User: A lone tyrosine stands on a loop beside the helices that form most of this site on the anti-sigma factor antagonist. I want to understand how a nanobody might fit there.

The target is: MDIKVHVRESDDDAYVVELGGEIDVYTSPKVKDAITELIDQGHYNLVINLEKVRYIDSTGLGVLIGGLKRVREHGGTVNLVCTNPQIKKIFDITGLVKIFGIYDDETGAQKAFA

The starting nanobody, numbered sequentially like the target, is: QVQLVETGGGLVQPGGSLKLSCAASGSIDSFLSMGWYRQAPGKQRELVATMYIFGFTFSEDSVKGRFTISRDNAKNTVYLQMNSLKPEDTAVYYCNAVRGSRSVKQYWGQGTQVTVSS

This is the structural model for those sequences.
Amino acid sequence: MDIKVHVRESDDDAYVVELGGEIDVYTSPKVKDAITELIDQGHYNLVINLEKVRYIDSTGLGVLIGGLKRVREHGGTVNLVCTNPQIKKIFDITGLVKIFGIYDDETGAQKAFA
Amino acid sequence: QVQLVETGGGLVQPGGSLKLSCAASGSIDSFLSMGWYRQAPGKQRELVATMYIFGFTFSEDSVKGRFTISRDNAKNTVYLQMNSLKPEDTAVYYCNAVRGSRSVKQYWGQGTQVTVSS
């Protein structure tokens, strides 16, 4: 299955990775590559917008955690935008709400970089 | 199909130490996270500490500096070293593991009692 990945800069040198579809073992390499490219270009404040993500498995969660580790090594962070209750529940039951900032919209996620 | 077995609970005086162990029936390399929750009488189960893939850890504020989570992949075991124990740490401690490729699935141990009292 394919995933839609759209990368854009926001107003304050933060970058947004918009994702749509399912994040699993087959699609997560594309997500990882987008995040890695931003980090390699020196962008360490990332918003991963999961609003159009219908499904994420442990492989996809691993990609997000790996990205968080790499940006934190440079003093940045990864914030998530997520409105889908099923996806939010995954972050809650895995305890990932404790290490990711999770927001209802991009404005909230971007302001958290301050 | 994954079984988690906790050991190391017991009775200890305030200021004492315990080390909890959680052994998994299979390789823990495949788990997204493995860690510890606790539940005191009359309270909801709360996350105490967990270890995620790539070396990320989390510890609840009330135990930071006192509890340390670690793992031994060869033994398929995660540990919780608990130092400077307080009566407030009295609870049943549960091992938790999260696994899945197509569905995220939780596994729980049966729990081990930790009692901190004079």

Reply: Structures and outcomes here are computed, not measured, with each replacement's effect inferred from how a model rates the predicted interface. Every mutant alters the nanobody and is compared with the working design, the best so far.

User: What do leucine 32 to tyrosine and glycine 100 to arginine do?

Reply: The pair is predicted to be damaging. Leu32 in CDR1 originally rests against the target's Leu61 and Thr94, while Gly100 in CDR3 has a backbone hydrogen bond with target Ser58. Larger side chains might crowd these spots, but the mutant's placement is too uncertain to tell.

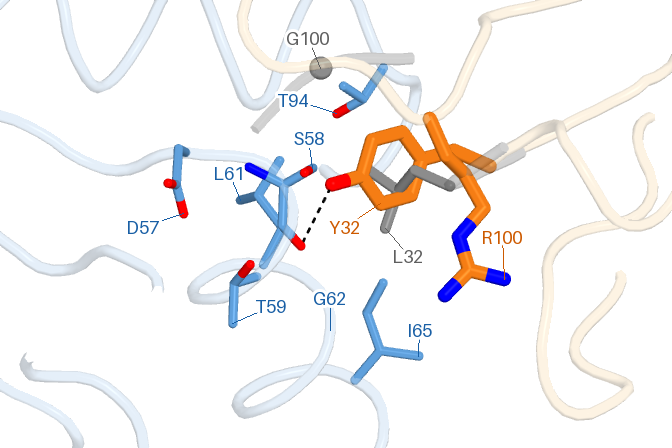
Leucine 32 to tyrosine and glycine 100 to arginine, with old side chains gray, new ones orange, and target residues including Ser58 and Leu61 blue. Each close-up shows one of several predicted models, with close polar atoms joined by dashes; the text counts only contacts that most of the models share.

User: And tyrosine 52 to aspartate, phenylalanine 54 to tyrosine and glutamine 106 to phenylalanine?

Reply: This mutant scores far below the working design and has no reliable pose. Tyr52 in CDR2 normally covers target Leu96 and Ile99 and hydrogen-bonds to the Gly95 backbone. Binder Phe54 meets target Gly62, Ile65 and Gly66, and binder Gln106 meets target Ile93. Aspartate plausibly suits Tyr52's hydrophobic surroundings poorly, though its effect isn't isolated.

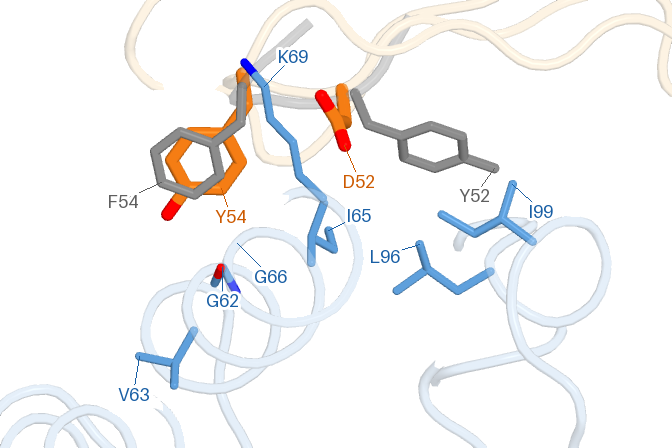
Phenylalanine 54 to tyrosine and tyrosine 52 to aspartate, overlaid on the earlier pose near target Ile65 and Leu96.

User: What about phenylalanine 54 to lysine with phenylalanine 56 to arginine?

Reply: They are predicted to be severely damaging. Phe56 in CDR2 lies against target Ile65, Leu68 and Lys69. No dependable arrangement emerges for the mutant, but losing that ring and adding positive charges near a lysine could both hurt.

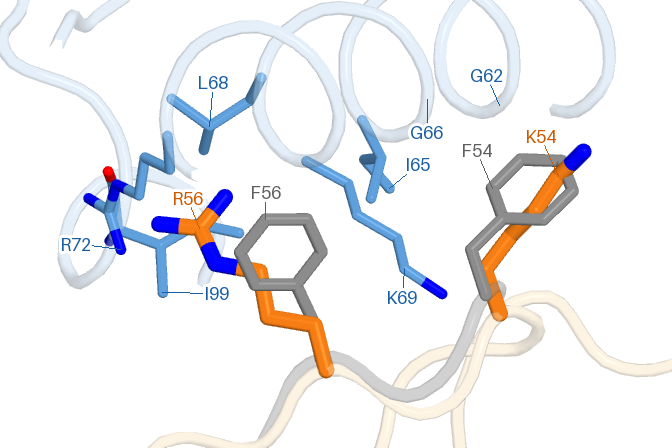
Phenylalanine 56 to arginine and phenylalanine 54 to lysine, overlaid on the earlier pose near target Ile65 and Lys69.

User: Leucine 32 to tyrosine, glycine 100 to histidine and glutamine 106 to leucine?

Reply: That combination scores below the working design. What becomes of the contacts with target Leu61, Ser58 and Ile93 is unclear. Both mutants carrying Tyr32 lose ground, but both also alter position 100.

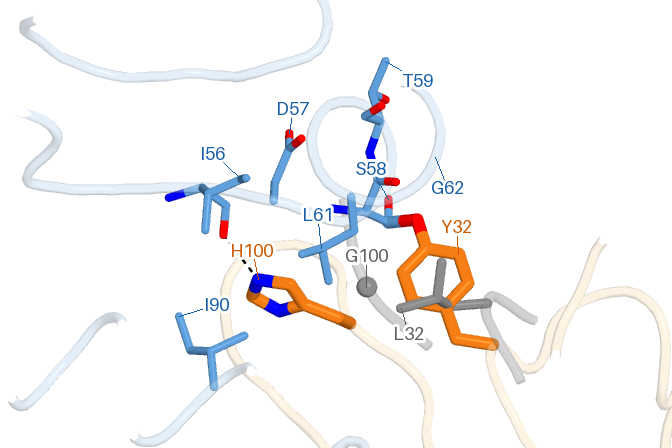
Leucine 32 to tyrosine and glycine 100 to histidine near target Ser58 and Leu61.

User: How about tyrosine 52 to histidine, phenylalanine 58 to aspartate and arginine 102 to tyrosine?

Reply: These are predicted to be very damaging, leaving no trustworthy pose. Phe58 in CDR2 ordinarily leans on target Lys98, and Arg102 in CDR3 has a backbone hydrogen bond with target Tyr55. Shrinking two CDR2 aromatics may sacrifice too much packing.

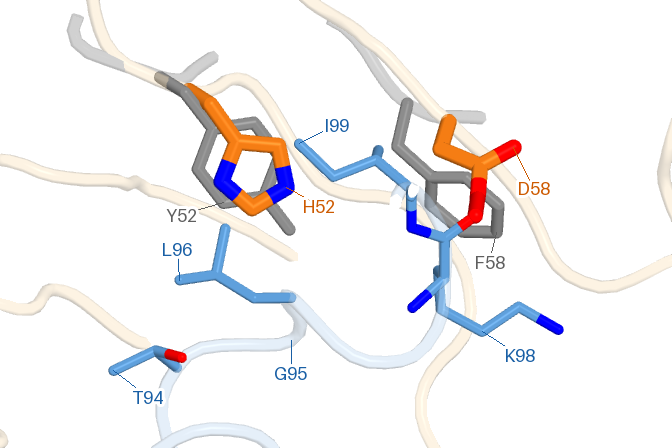
Tyrosine 52 to histidine and phenylalanine 58 to aspartate near target Leu96 and Lys98.

User: Phenylalanine 56 to tryptophan, phenylalanine 58 to aspartate and serine 103 to valine?

Reply: The mutant scores far below the working design and cannot be placed reliably. Ser103 in CDR3 only grazes target Tyr55, so the CDR2 replacements are likelier causes. Tryptophan may be too large beside target Leu68, and aspartate offers little packing surface.

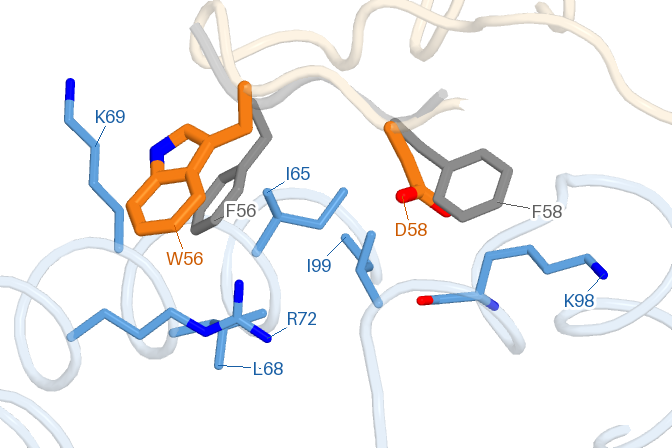
Phenylalanine 56 to tryptophan and phenylalanine 58 to aspartate, overlaid on the earlier pose near target Leu68 and Lys98.

User: What of leucine 32 to isoleucine, phenylalanine 56 to valine and phenylalanine 58 to glutamate?

Reply: Together they are predicted to be damaging. The geometry is uncertain, but valine probably covers less of target Ile65 and Leu68 than a ring does. Any attraction between glutamate and target Lys98 fails to rescue the combination.

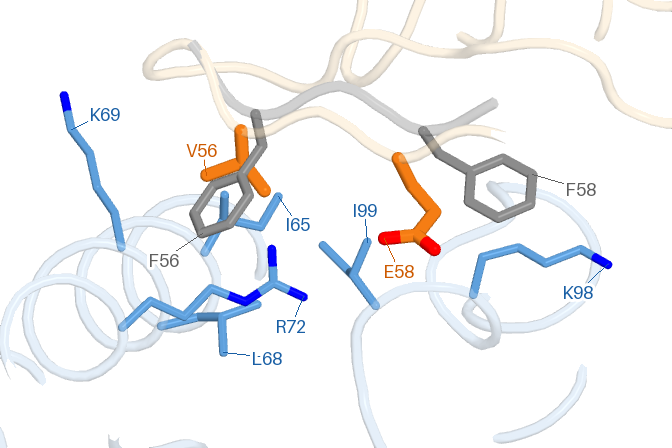
Phenylalanine 56 to valine and phenylalanine 58 to glutamate near target Ile65, Leu68 and Lys98.

User: Isoleucine 53 to phenylalanine, valine 98 to asparagine and valine 104 to tyrosine?

Reply: This set scores far below the working design, without a convincing pose. Beforehand, binder Ile53 sits on target Gly62. In CDR3, Val98 meets target Thr94 and Val104 skims a patch including target Ile90 and Ile93. Polar asparagine or bulky tyrosine may fit that largely nonpolar surface badly.

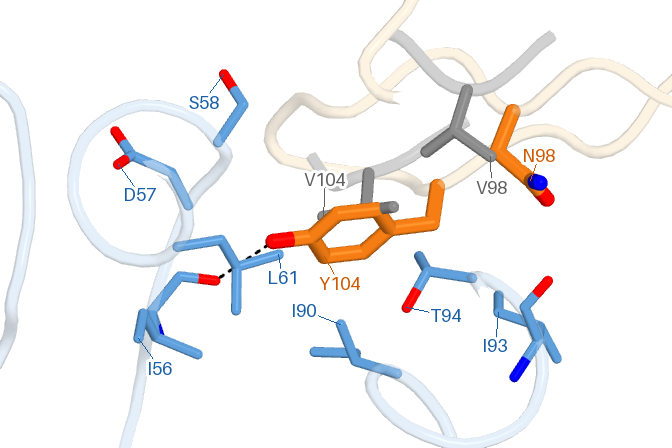
Valine 104 to tyrosine and valine 98 to asparagine near target Ile90, Ile93 and Thr94.

User: And leucine 32 to arginine with arginine 102 to glycine?

Reply: They are predicted to be strongly damaging. With the pose unresolved, I can only suggest that arginine brings an unwelcome charge to target Leu61, while glycine may loosen CDR3 near target Tyr55.

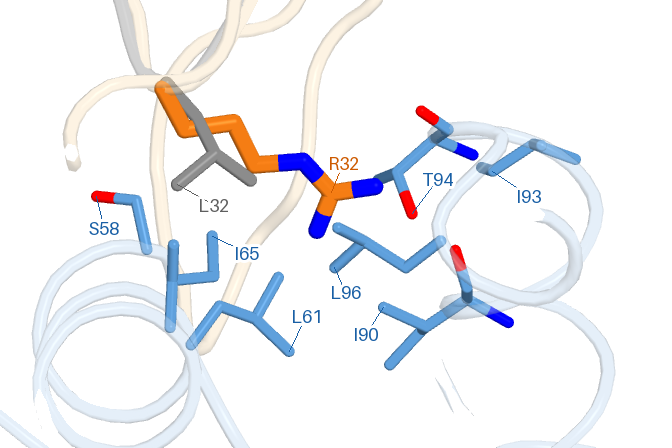
Leucine 32 to arginine, overlaid on the earlier pose near target Leu61 and Thr94.

User: Serine 101 to arginine and serine 103 to isoleucine?

Reply: These are predicted to be tolerated, scoring about level, so the starting sequence remains the working design. Arg101 brushes target Tyr55, Asp57 and Ser58 just as serine does, and binder Ile103 makes no consistent contact. Such light involvement may explain the indifference.

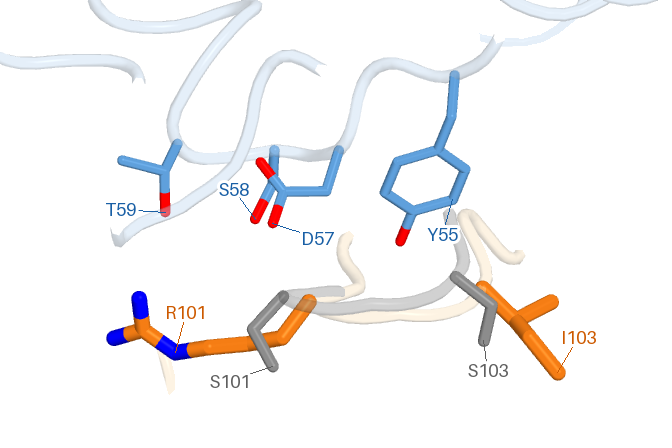
Serine 101 to arginine and serine 103 to isoleucine near target Tyr55, Asp57 and Ser58.

User: What about serine 33 to asparagine, phenylalanine 56 to arginine and serine 101 to asparagine?

Reply: That mutant scores far below the working design, and its placement is doubtful. Both serines start with only faint contacts, so suspicion falls on losing Phe56's ring from target Ile65 and Leu68.

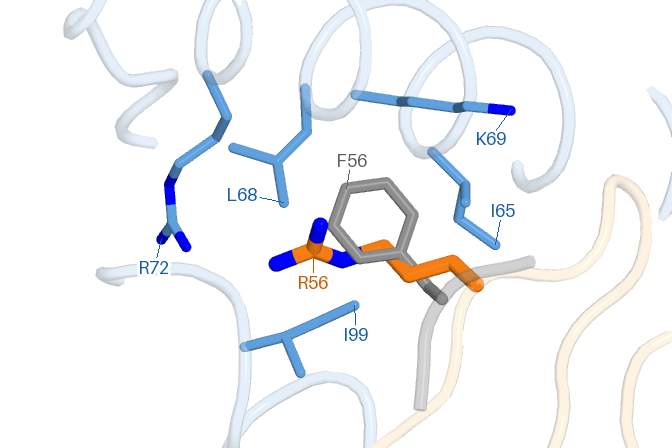
Phenylalanine 56 to arginine near target Ile65, Leu68 and Lys69.

User: Serine 33 to leucine and valine 98 to isoleucine?

Reply: The pair is predicted to be advantageous, and this becomes the working design. Leu33 in CDR1 presses against target Thr94, which serine hardly reaches, and Ile98 keeps valine's contact there. The added hydrocarbon plausibly fills spare room. Elsewhere, binder Tyr52 and Ser101 gain hydrogen bonds to the backbones of target Thr94 and Ser58, respectively. Binder Leu32 trades target Thr94 for Ser58, and binder Phe54 leaves target Gly62.

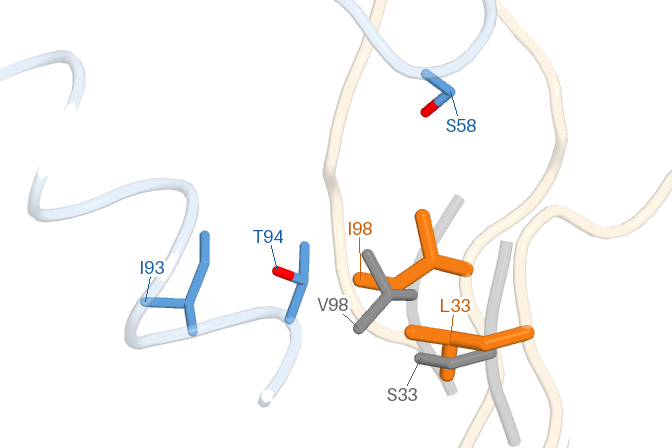
Valine 98 to isoleucine and serine 33 to leucine near target Ile93 and Thr94.

User: How do phenylalanine 58 to isoleucine, arginine 99 to lysine and serine 101 to isoleucine fare?

Reply: They score below the new working design. Binder Ile58 retains contact with target Lys98 and Ile99, and Ile101 finds target Ile56, Asp57 and Ile90. However, the backbone hydrogen bonds linking binder positions 99 and 101 to target Ser58 disappear, as does some packing by binder Tyr52 and Val104. Those losses may outweigh the new contacts.

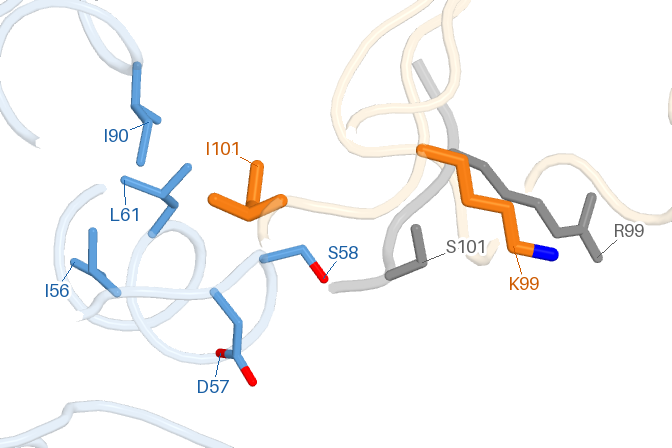
Serine 101 to isoleucine and arginine 99 to lysine near target Asp57 and Ser58, with the old binder overlaid on the new pose.

User: Isoleucine 53 to phenylalanine, phenylalanine 54 to proline and arginine 99 to lysine?

Reply: This mutant is predicted to be damaging. Phe53 keeps isoleucine's contacts with target Gly62 and Ile65, but binder Pro54 and Lys99 have no steady partner. Binder Arg102 gains packing against target Tyr55, while Phe56 loses target Arg72. The hydrogen bonds from positions 99 and 101 to target Ser58 vanish again, a possible cause shared by both Lys99 mutants.

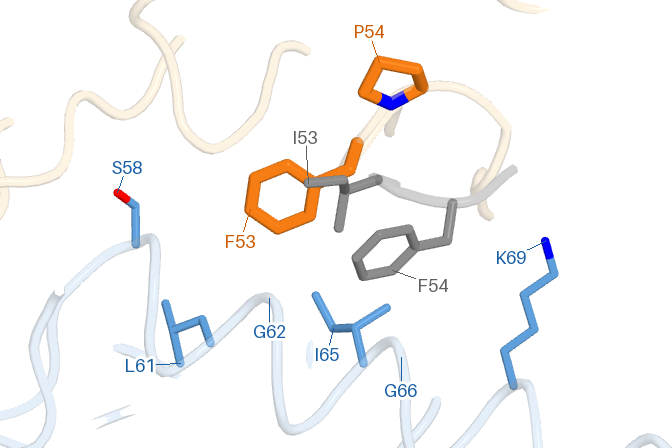
Isoleucine 53 to phenylalanine and phenylalanine 54 to proline near target Gly62, Ile65 and Gly66.

User: And phenylalanine 58 to tyrosine, glycine 100 to leucine and valine 104 to leucine?

Reply: The mutant scores above the working design, and all three replacements carry forward. Binder Tyr58 keeps target Lys98 but loses Ile99. Leu100 lightly touches target Ser58, as glycine does, and also Thr59. Leu104 holds target Ile90 while exchanging Asp57 and Leu61 for Ser58, and binder Ile98 slips off target Thr94. These contacts don't readily explain the gain.

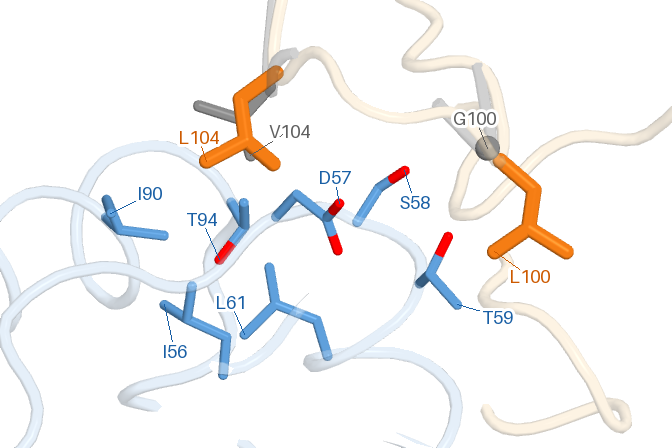
Valine 104 to leucine and glycine 100 to leucine near target Ser58, Thr59 and Ile90.

User: Phenylalanine 54 to glutamate, glycine 55 to aspartate and lysine 105 to glutamate?

Reply: These are predicted to be advantageous and join the working design. Position 54 exchanges packing on target Ile65, Gly66 and Lys69 for a backbone hydrogen bond with Lys69. Binder Asp55 now grazes that lysine, while position 105 still has no steady contact. Elsewhere, binder Leu32 and Ile98 pick up target Thr94 and Ile93, respectively, Ile53 shifts from target Ile65 to Gly62, and binder Arg99 and Ser101 lose some hydrogen bonding to target Ser58. Negative charge near target Lys69 may help, but no replacement is isolated.

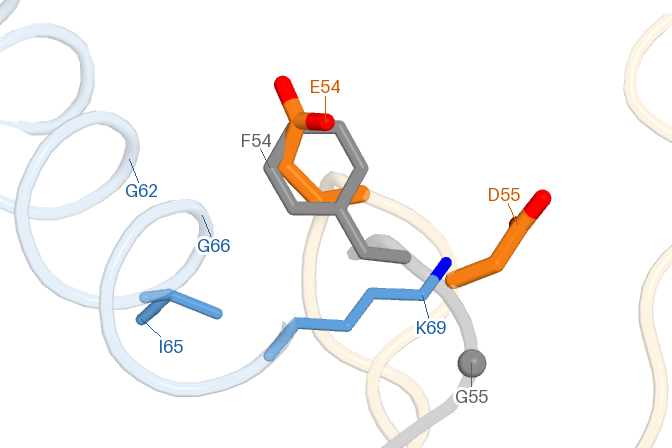
Phenylalanine 54 to glutamate and glycine 55 to aspartate near target Gly66 and Lys69.

User: Which design is best overall?

Reply: That last mutant, which scores far above the start and has a confidently predicted interface. It carries Leu33, Glu54, Asp55, Tyr58, Ile98, Leu100, Leu104 and Glu105.

Its sequence is: QVQLVETGGGLVQPGGSLKLSCAASGSIDSFLLMGWYRQAPGKQRELVATMYIEDFTYSEDSVKGRFTISRDNAKNTVYLQMNSLKPEDTAVYYCNAIRLSRSLEQYWGQGTQVTVSS

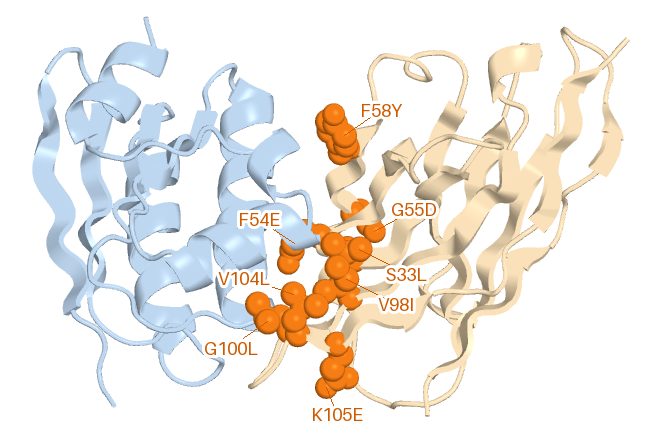
The whole final complex, with the target pale blue, the binder pale orange and side chains differing from the start as orange spheres.

User: So what does this target want from a binder?

Reply: The predictions favor aliphatic side chains at binder positions 32, 33, 98, 100 and 104, covering target Leu61, Ile90, Ile93 and Thr94. In the final model, Leu100 packs more closely than when first introduced and hydrogen-bonds through its backbone to target Ser58, while binder Ser101 has a backbone hydrogen bond with target Tyr55.

They also favor aromatics at binder positions 52, 56 and 58, against target Ile65, Leu68, Leu96, Lys98 and Ile99, with Tyr52 hydrogen-bonding to the target backbone. Acids appear to suit positions 54 and 55 near target Lys69, and framework Glu60 forms a salt bridge with target Lys98.

The predictions disfavor mutants with acids replacing the rings at binder positions 52 or 58, arginine at 32 or 56, or lysine at 99. Because every mutant combines replacements, each single-position preference remains an inference.